A tryptophan in a loop offers its broad aromatic face at one side of this binding site, which spans several helices and loops of a DUF7674 family protein from Microbulbifer. The binder is a 77-residue minibinder with three helices. All structures and binding effects here come from computation, not measurement.

Target sequence: MDLDTFCRKIKETYPEISAKTDKVYDDYWNRLVQMEFSSYAWFESLANTLNSEMKKKVVADNYQALFKTISKEYELGESGVMNAIDVAFVENLFWQVQCDDAQPYWEVMPDNLKELYVGFHGQEPL

Starting binder: MSEKEEIVREVLELAEELARIRSEMFRAERQGRHDEYSELSELYQEVADEIQEILGENPELFRLAAERFYETLRALR

Here is the predicted structure of the unmutated complex.
């Protein structure tokens, strides 16, 4: 599917984390003026939202299904979806997250997403 | 090149600089280089503020600028 459709699917399927992501997105990009929506920027905000969840020690199992959905669409989606998952979402995961908080989330991440992370950062977030 | 295209190009250059600073901050944090991290964090905020100022004056360009930025990042991989 295309990127905008995938973004809507995530919001419909995972409403709790998506509502948190909408707030992160709005606080950063729509703080002063309403800007035209970007699904790329939203997936970056999803990563930052998950990073915040890690810091709050939210149980990683809550997000296992989300990671599996993203992993599956990385393989099946159009180039825009692949790109957003790689450079907007995975690249930004674990930003400013201590290793102890990252570990449970890394353990539930699918292998293809782990490969993207290590391919960019050169190391695990541990 | 149109005025809007020049604005998008300027935002892209700043966003690429922001991405480079973020990468260096990530490395500094993991290596325990706290003074370098703090200096980079200040630079990061300066660049981020400049991007927000330009986009705040041109909010209709955000989607285009974001699309070009993330597509550029993929092309460099």

Each mutant carries one edit to the binder and is compared with the parent sequence, the best design up to that point.

## Serine at 70

Q: What happens on changing tyrosine 70 to serine, in helix 3?

A: The mutant scores far below the parent sequence and is dropped. Tyr70 lies against the target's Tyr40, Val87 and Ala88, hydrogen-bonds to Glu44, and makes a backbone hydrogen bond with Asn83. With serine, the complex cannot be modelled reliably. Serine keeps a hydroxyl but probably lacks the necessary reach and bulk.

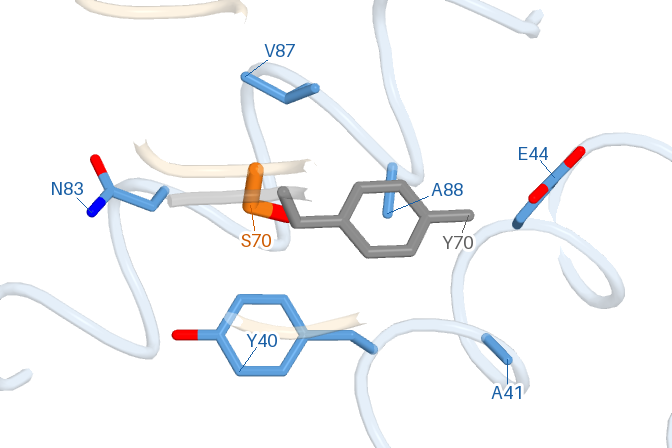
Tyrosine 70 to serine near target Tyr40, Glu44 and Val87, with the old side chain gray, the new one orange and target residues blue. In every panel, a dashed line is a polar contact in that particular model; the discussion ignores those that don't recur across predictions.

## Glycine at 74

Q: How does arginine 74 to glycine, one turn along, fare?

A: Predicted affinity increases, and the edit joins the parent sequence. Arg74 rests on the target's Asn83, whereas glycine only grazes Asn83 and Val87. The contacts do not explain the gain, though a long, flexible side chain may cost more to immobilize than it returns.

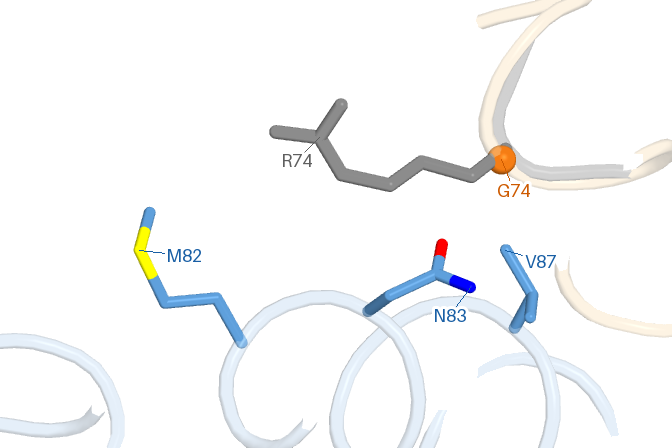
Arginine 74 to glycine, with target Met82, Asn83 and Val87.

## Glutamine at 70

Q: What about tyrosine 70 to glutamine?

A: This mutant ranks far lower and is discarded. Again, no dependable binding arrangement emerges. Glutamine is longer than serine and can hydrogen-bond, so the two results suggest that the ring's fit against the target's Tyr40, Val87 and Ala88 matters.

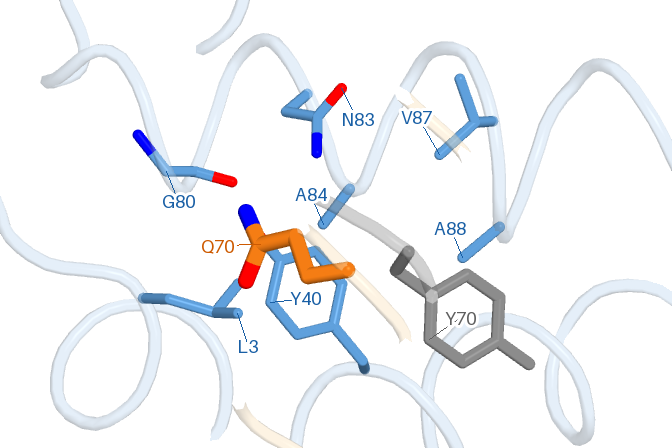
Tyrosine 70 to glutamine, laid onto the earlier design's pose, with target Tyr40, Val87 and Ala88.

## Tyrosine at 55

Q: What does leucine 55 to tyrosine do in helix 2?

A: The ranking hardly moves, so leucine stays. Leu55 touches the target's Met35, and tyrosine reaches Trp29 as well. Meanwhile, binder Gln52 loses target Trp29, and binder Arg30 meets target Pro125. The ring may simply trade one contact for another.

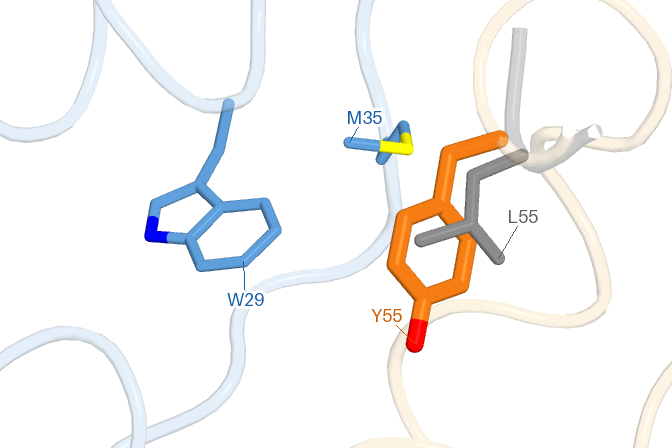
Leucine 55 to tyrosine, with target Trp29 and Met35.

## Leucine at 26

Q: How does phenylalanine 26 to leucine, in helix 1, compare?

A: It scores level with the parent sequence and is not kept. Phe26 meets the target's Trp95 and His121, while leucine retains only Trp95. Binder Glu71 also settles against target Tyr40. A nonaromatic hydrophobic side chain seems sufficient here.

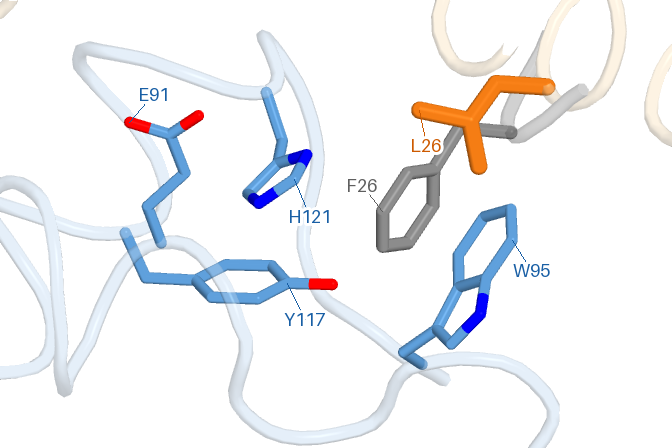
Phenylalanine 26 to leucine, with target Trp95 and His121.

## Alanine at 73

Q: And leucine 73 to alanine, in helix 3?

A: Predicted affinity is about unchanged, and leucine remains. Both residues contact the target's Val87, and binder Glu71 again picks up target Tyr40. A methyl group apparently covers enough of this nonpolar spot.

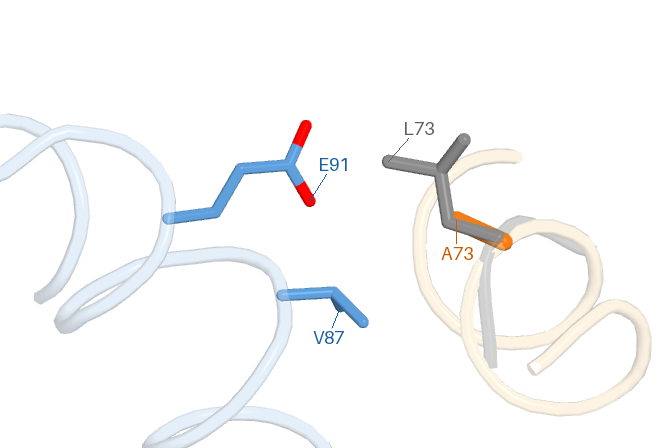
Leucine 73 to alanine, with target Val87 and Glu91.

## Serine at 56

Q: What follows from glycine 56 to serine, in helix 2?

A: The mutant ranks about the same and is set aside. Gly56 brushes the target's Val33 and Met35. Serine also brushes Leu32, but such light contact probably adds little.

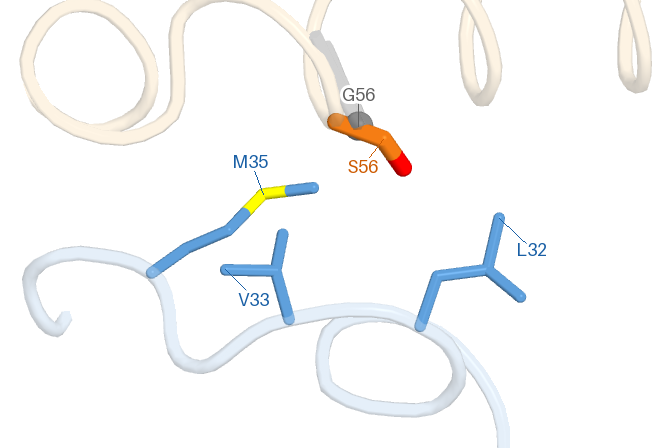
Glycine 56 to serine, with target Leu32, Val33 and Met35.

## Leucine at 30

Q: Where does arginine 30 to leucine, in helix 1, rank?

A: Alongside the parent sequence, which keeps arginine. Leucine preserves Arg30's packing against the target's Gln123 but cannot make its hydrogen bond. Binder Leu55 and Glu71 gain contact with target Trp29 and Tyr40, respectively. The lost bond may be minor, or offset by these gains.

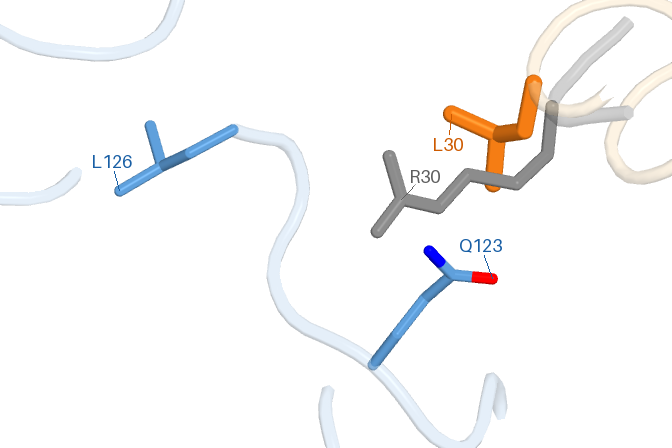
Arginine 30 to leucine, with target Gln123 and Leu126.

## Tyrosine at 77

Q: What is the effect of arginine 77 to tyrosine, at the binder's C-terminus?

A: Predicted affinity decreases sharply, so arginine stays. Arg77 forms salt bridges with the target's Asp86 and Glu91 and lies against Val87 and Phe120. Tyrosine keeps the packing, and binder Glu71 gains target Tyr40, but the salt bridges vanish. This acidic patch most likely needs a positive partner.

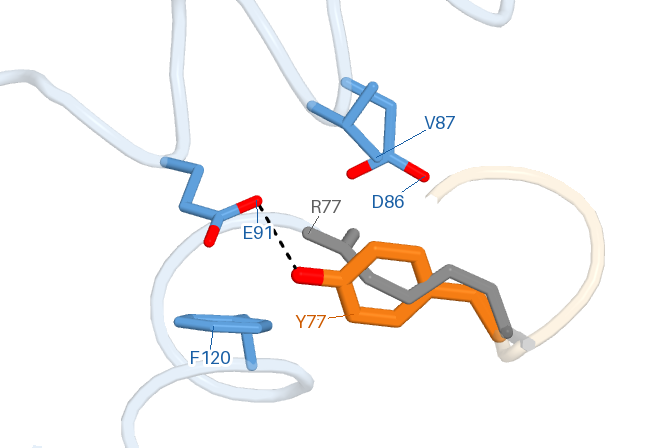
Arginine 77 to tyrosine, with target Asp86, Val87, Glu91 and Phe120.

## Phenylalanine at 73

Q: How does leucine 73 to phenylalanine turn out?

A: It scores well below the parent sequence, a large drop, and is rejected. Phenylalanine still meets the target's Val87, but binder Tyr70 loses its backbone hydrogen bond with target Asn83, and binder Gln52 loses target Trp29. Since alanine is tolerated, the ring is probably too bulky and shifts the helix.

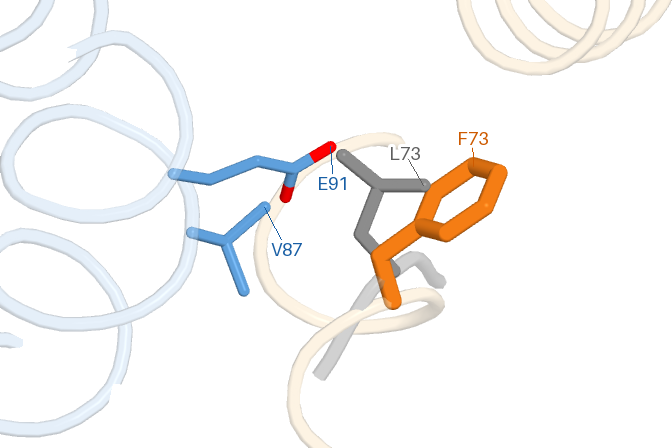
Leucine 73 to phenylalanine, with target Val87 and Glu91.

## Glutamine at 60

Q: What comes of glutamate 60 to glutamine, in helix 3?

A: The ranking holds steady, and glutamate is retained. Either residue only skims the target's Glu36. Removing a negative charge could ease repulsion, but these side chains seem too far apart for that to count.

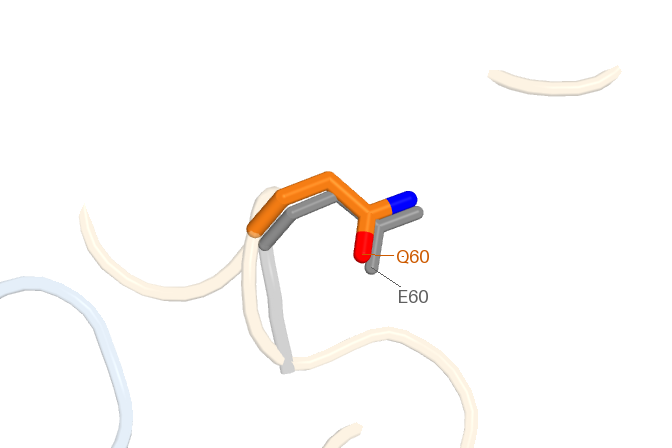
Glutamate 60 to glutamine, with no target residue close enough to be drawn.

## Threonine at 55

Q: How does leucine 55 to threonine compare?

A: This mutant ranks higher and becomes the parent sequence. Threonine touches the target's Met35, as leucine does, and the changes lie elsewhere. Binder Pro59 gains a backbone-to-backbone hydrogen bond with target Glu36, binder Tyr70 reaches target Ala41, and binder Phe26 reaches target Phe120. The binder's Arg22, Met25 and Phe26 lose their packing on target Trp95. The smaller side chain may let the binder settle differently, as the larger tyrosine does not.

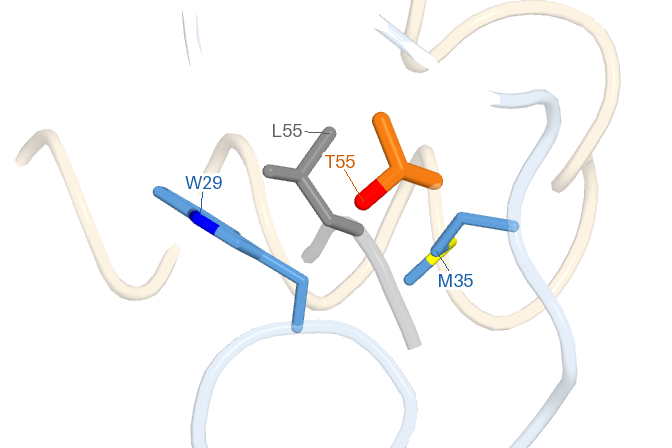
Leucine 55 to threonine, with target Trp29 and Met35.

## Histidine at 29

Q: What about glutamate 29 to histidine, in helix 1?

A: It scores above the parent sequence, and the edit is carried forward. Binder Glu29 scarcely reaches the target's Trp95, whereas histidine sits against it. A flat ring plausibly suits tryptophan better than a carboxylate does, and covers a residue that lost partners with the previous edit.

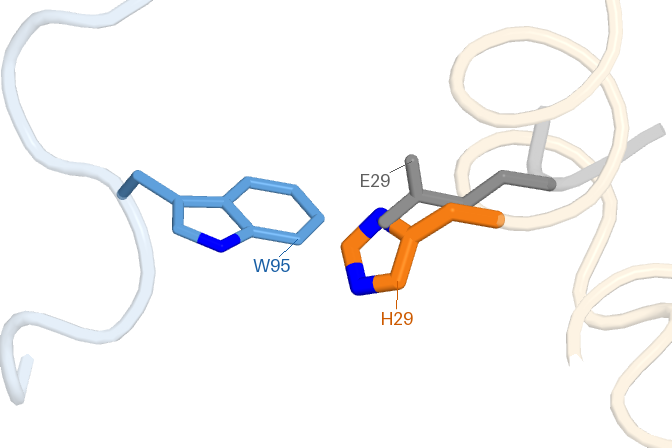
Glutamate 29 to histidine, with target Trp95.

## Isoleucine at 56

Q: What does glycine 56 to isoleucine do?

A: Predicted affinity stays much the same, so glycine remains. Isoleucine makes firm contact with the target's Leu32 and Val33, where glycine only brushes Val33 and Met35. With serine also neutral, this position appears tolerant but offers little reward.

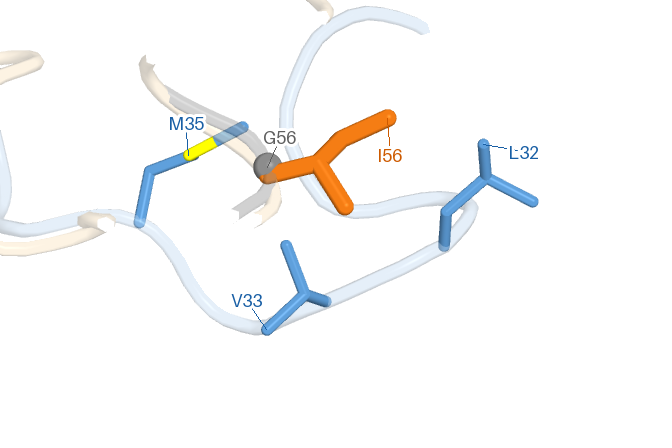
Glycine 56 to isoleucine, with target Leu32, Val33 and Met35.

## Phenylalanine at 52

Q: Where does glutamine 52 to phenylalanine, in helix 2, land?

A: It scores on a par with the parent sequence and is not adopted. Gln52 has no consistent target contact by now, while phenylalanine leans on the target's Met35. That methionine already has binder partners, so another may add little.

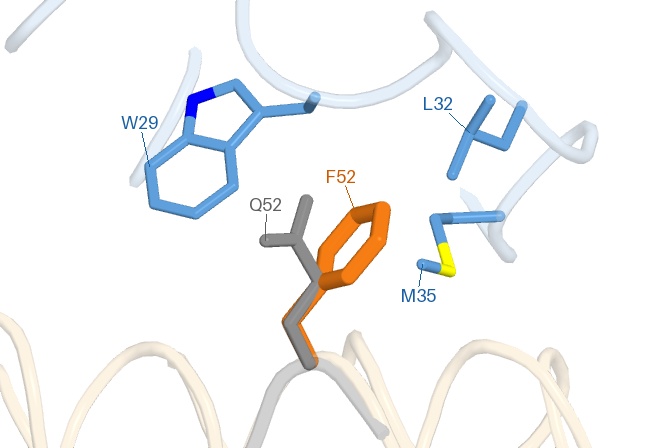
Glutamine 52 to phenylalanine, with target Trp29, Leu32 and Met35.

## Valine at 23

Q: And serine 23 to valine, in helix 1?

A: The two rank about equally, and serine stays. Neither residue makes lasting contact with the target, which probably explains the indifference.

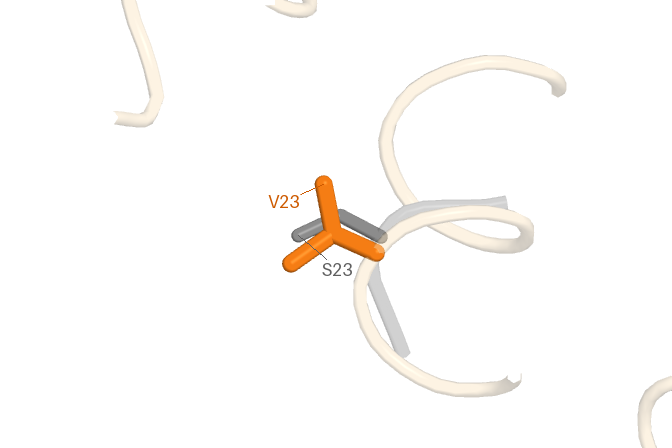
Serine 23 to valine, with no target residue near enough to be drawn.

## Histidine at 62

Q: What happens with phenylalanine 62 to histidine, in helix 3?

A: Predicted affinity decreases, so phenylalanine is kept. Phe62 nestles among the target's Trp29, Met35, Ser38 and Ala41, but histidine holds only Met35. Binder Thr55 loses target Met35, and binder Pro59 shifts from target Val33 toward Gln34 and Glu36. Binder Arg63 loses its salt bridge with target Asp4, and binder Glu60 nears the like charge of target Glu36. A smaller, polar ring seems a poor fit for this largely nonpolar pocket.

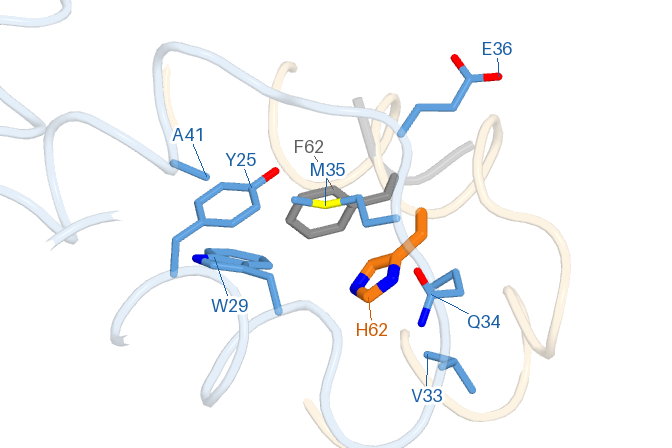
Phenylalanine 62 to histidine, with target Trp29, Met35, Glu36 and Ala41.

## The resulting design

The best design combines arginine 74 to glycine, leucine 55 to threonine and glutamate 29 to histidine. It ranks far higher than the starting binder, and its interface is predicted with confidence.

Final binder: MSEKEEIVREVLELAEELARIRSEMFRAHRQGRHDEYSELSELYQEVADEIQEITGENPELFRLAAERFYETLGALR

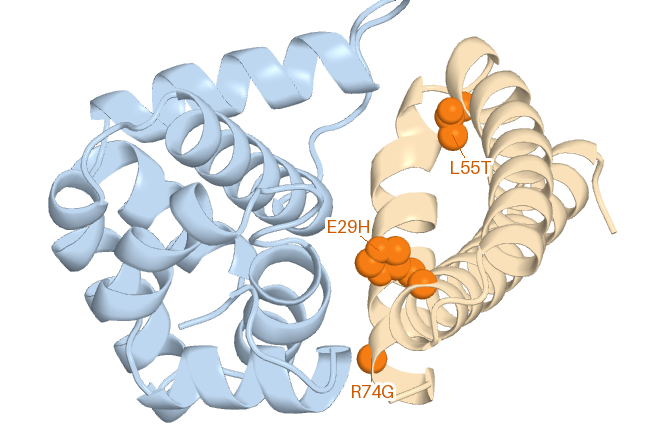
The whole final complex, with the target pale blue, the binder pale orange and side chains that differ from the start as orange spheres.

## What this target wants

The predictions favor a binder anchored by helix 3 and its tail. That means tyrosine at 70, packing on the target's Tyr40, Val87 and Ala88 while hydrogen-bonding to Glu44. It also means a nonpolar ring at 62 for the pocket by target Trp29 and Met35, and a positive side chain at 77 for target Asp86 and Glu91. Binder Arg22 and Arg63 pair with target Glu44 and Asp4 in the final model, though neither is tested by an edit.

Around these anchors, the predictions favor histidine at 29 against target Trp95, threonine at 55 and glycine at 74. Position 26 accepts phenylalanine or leucine, and 73 accepts leucine or alanine. They disfavor serine or glutamine at 70, histidine at 62, tyrosine in place of the charge at 77, and a bulky ring at 73. Extra hydrophobic contact from binder positions 52 or 56 brings no clear predicted gain.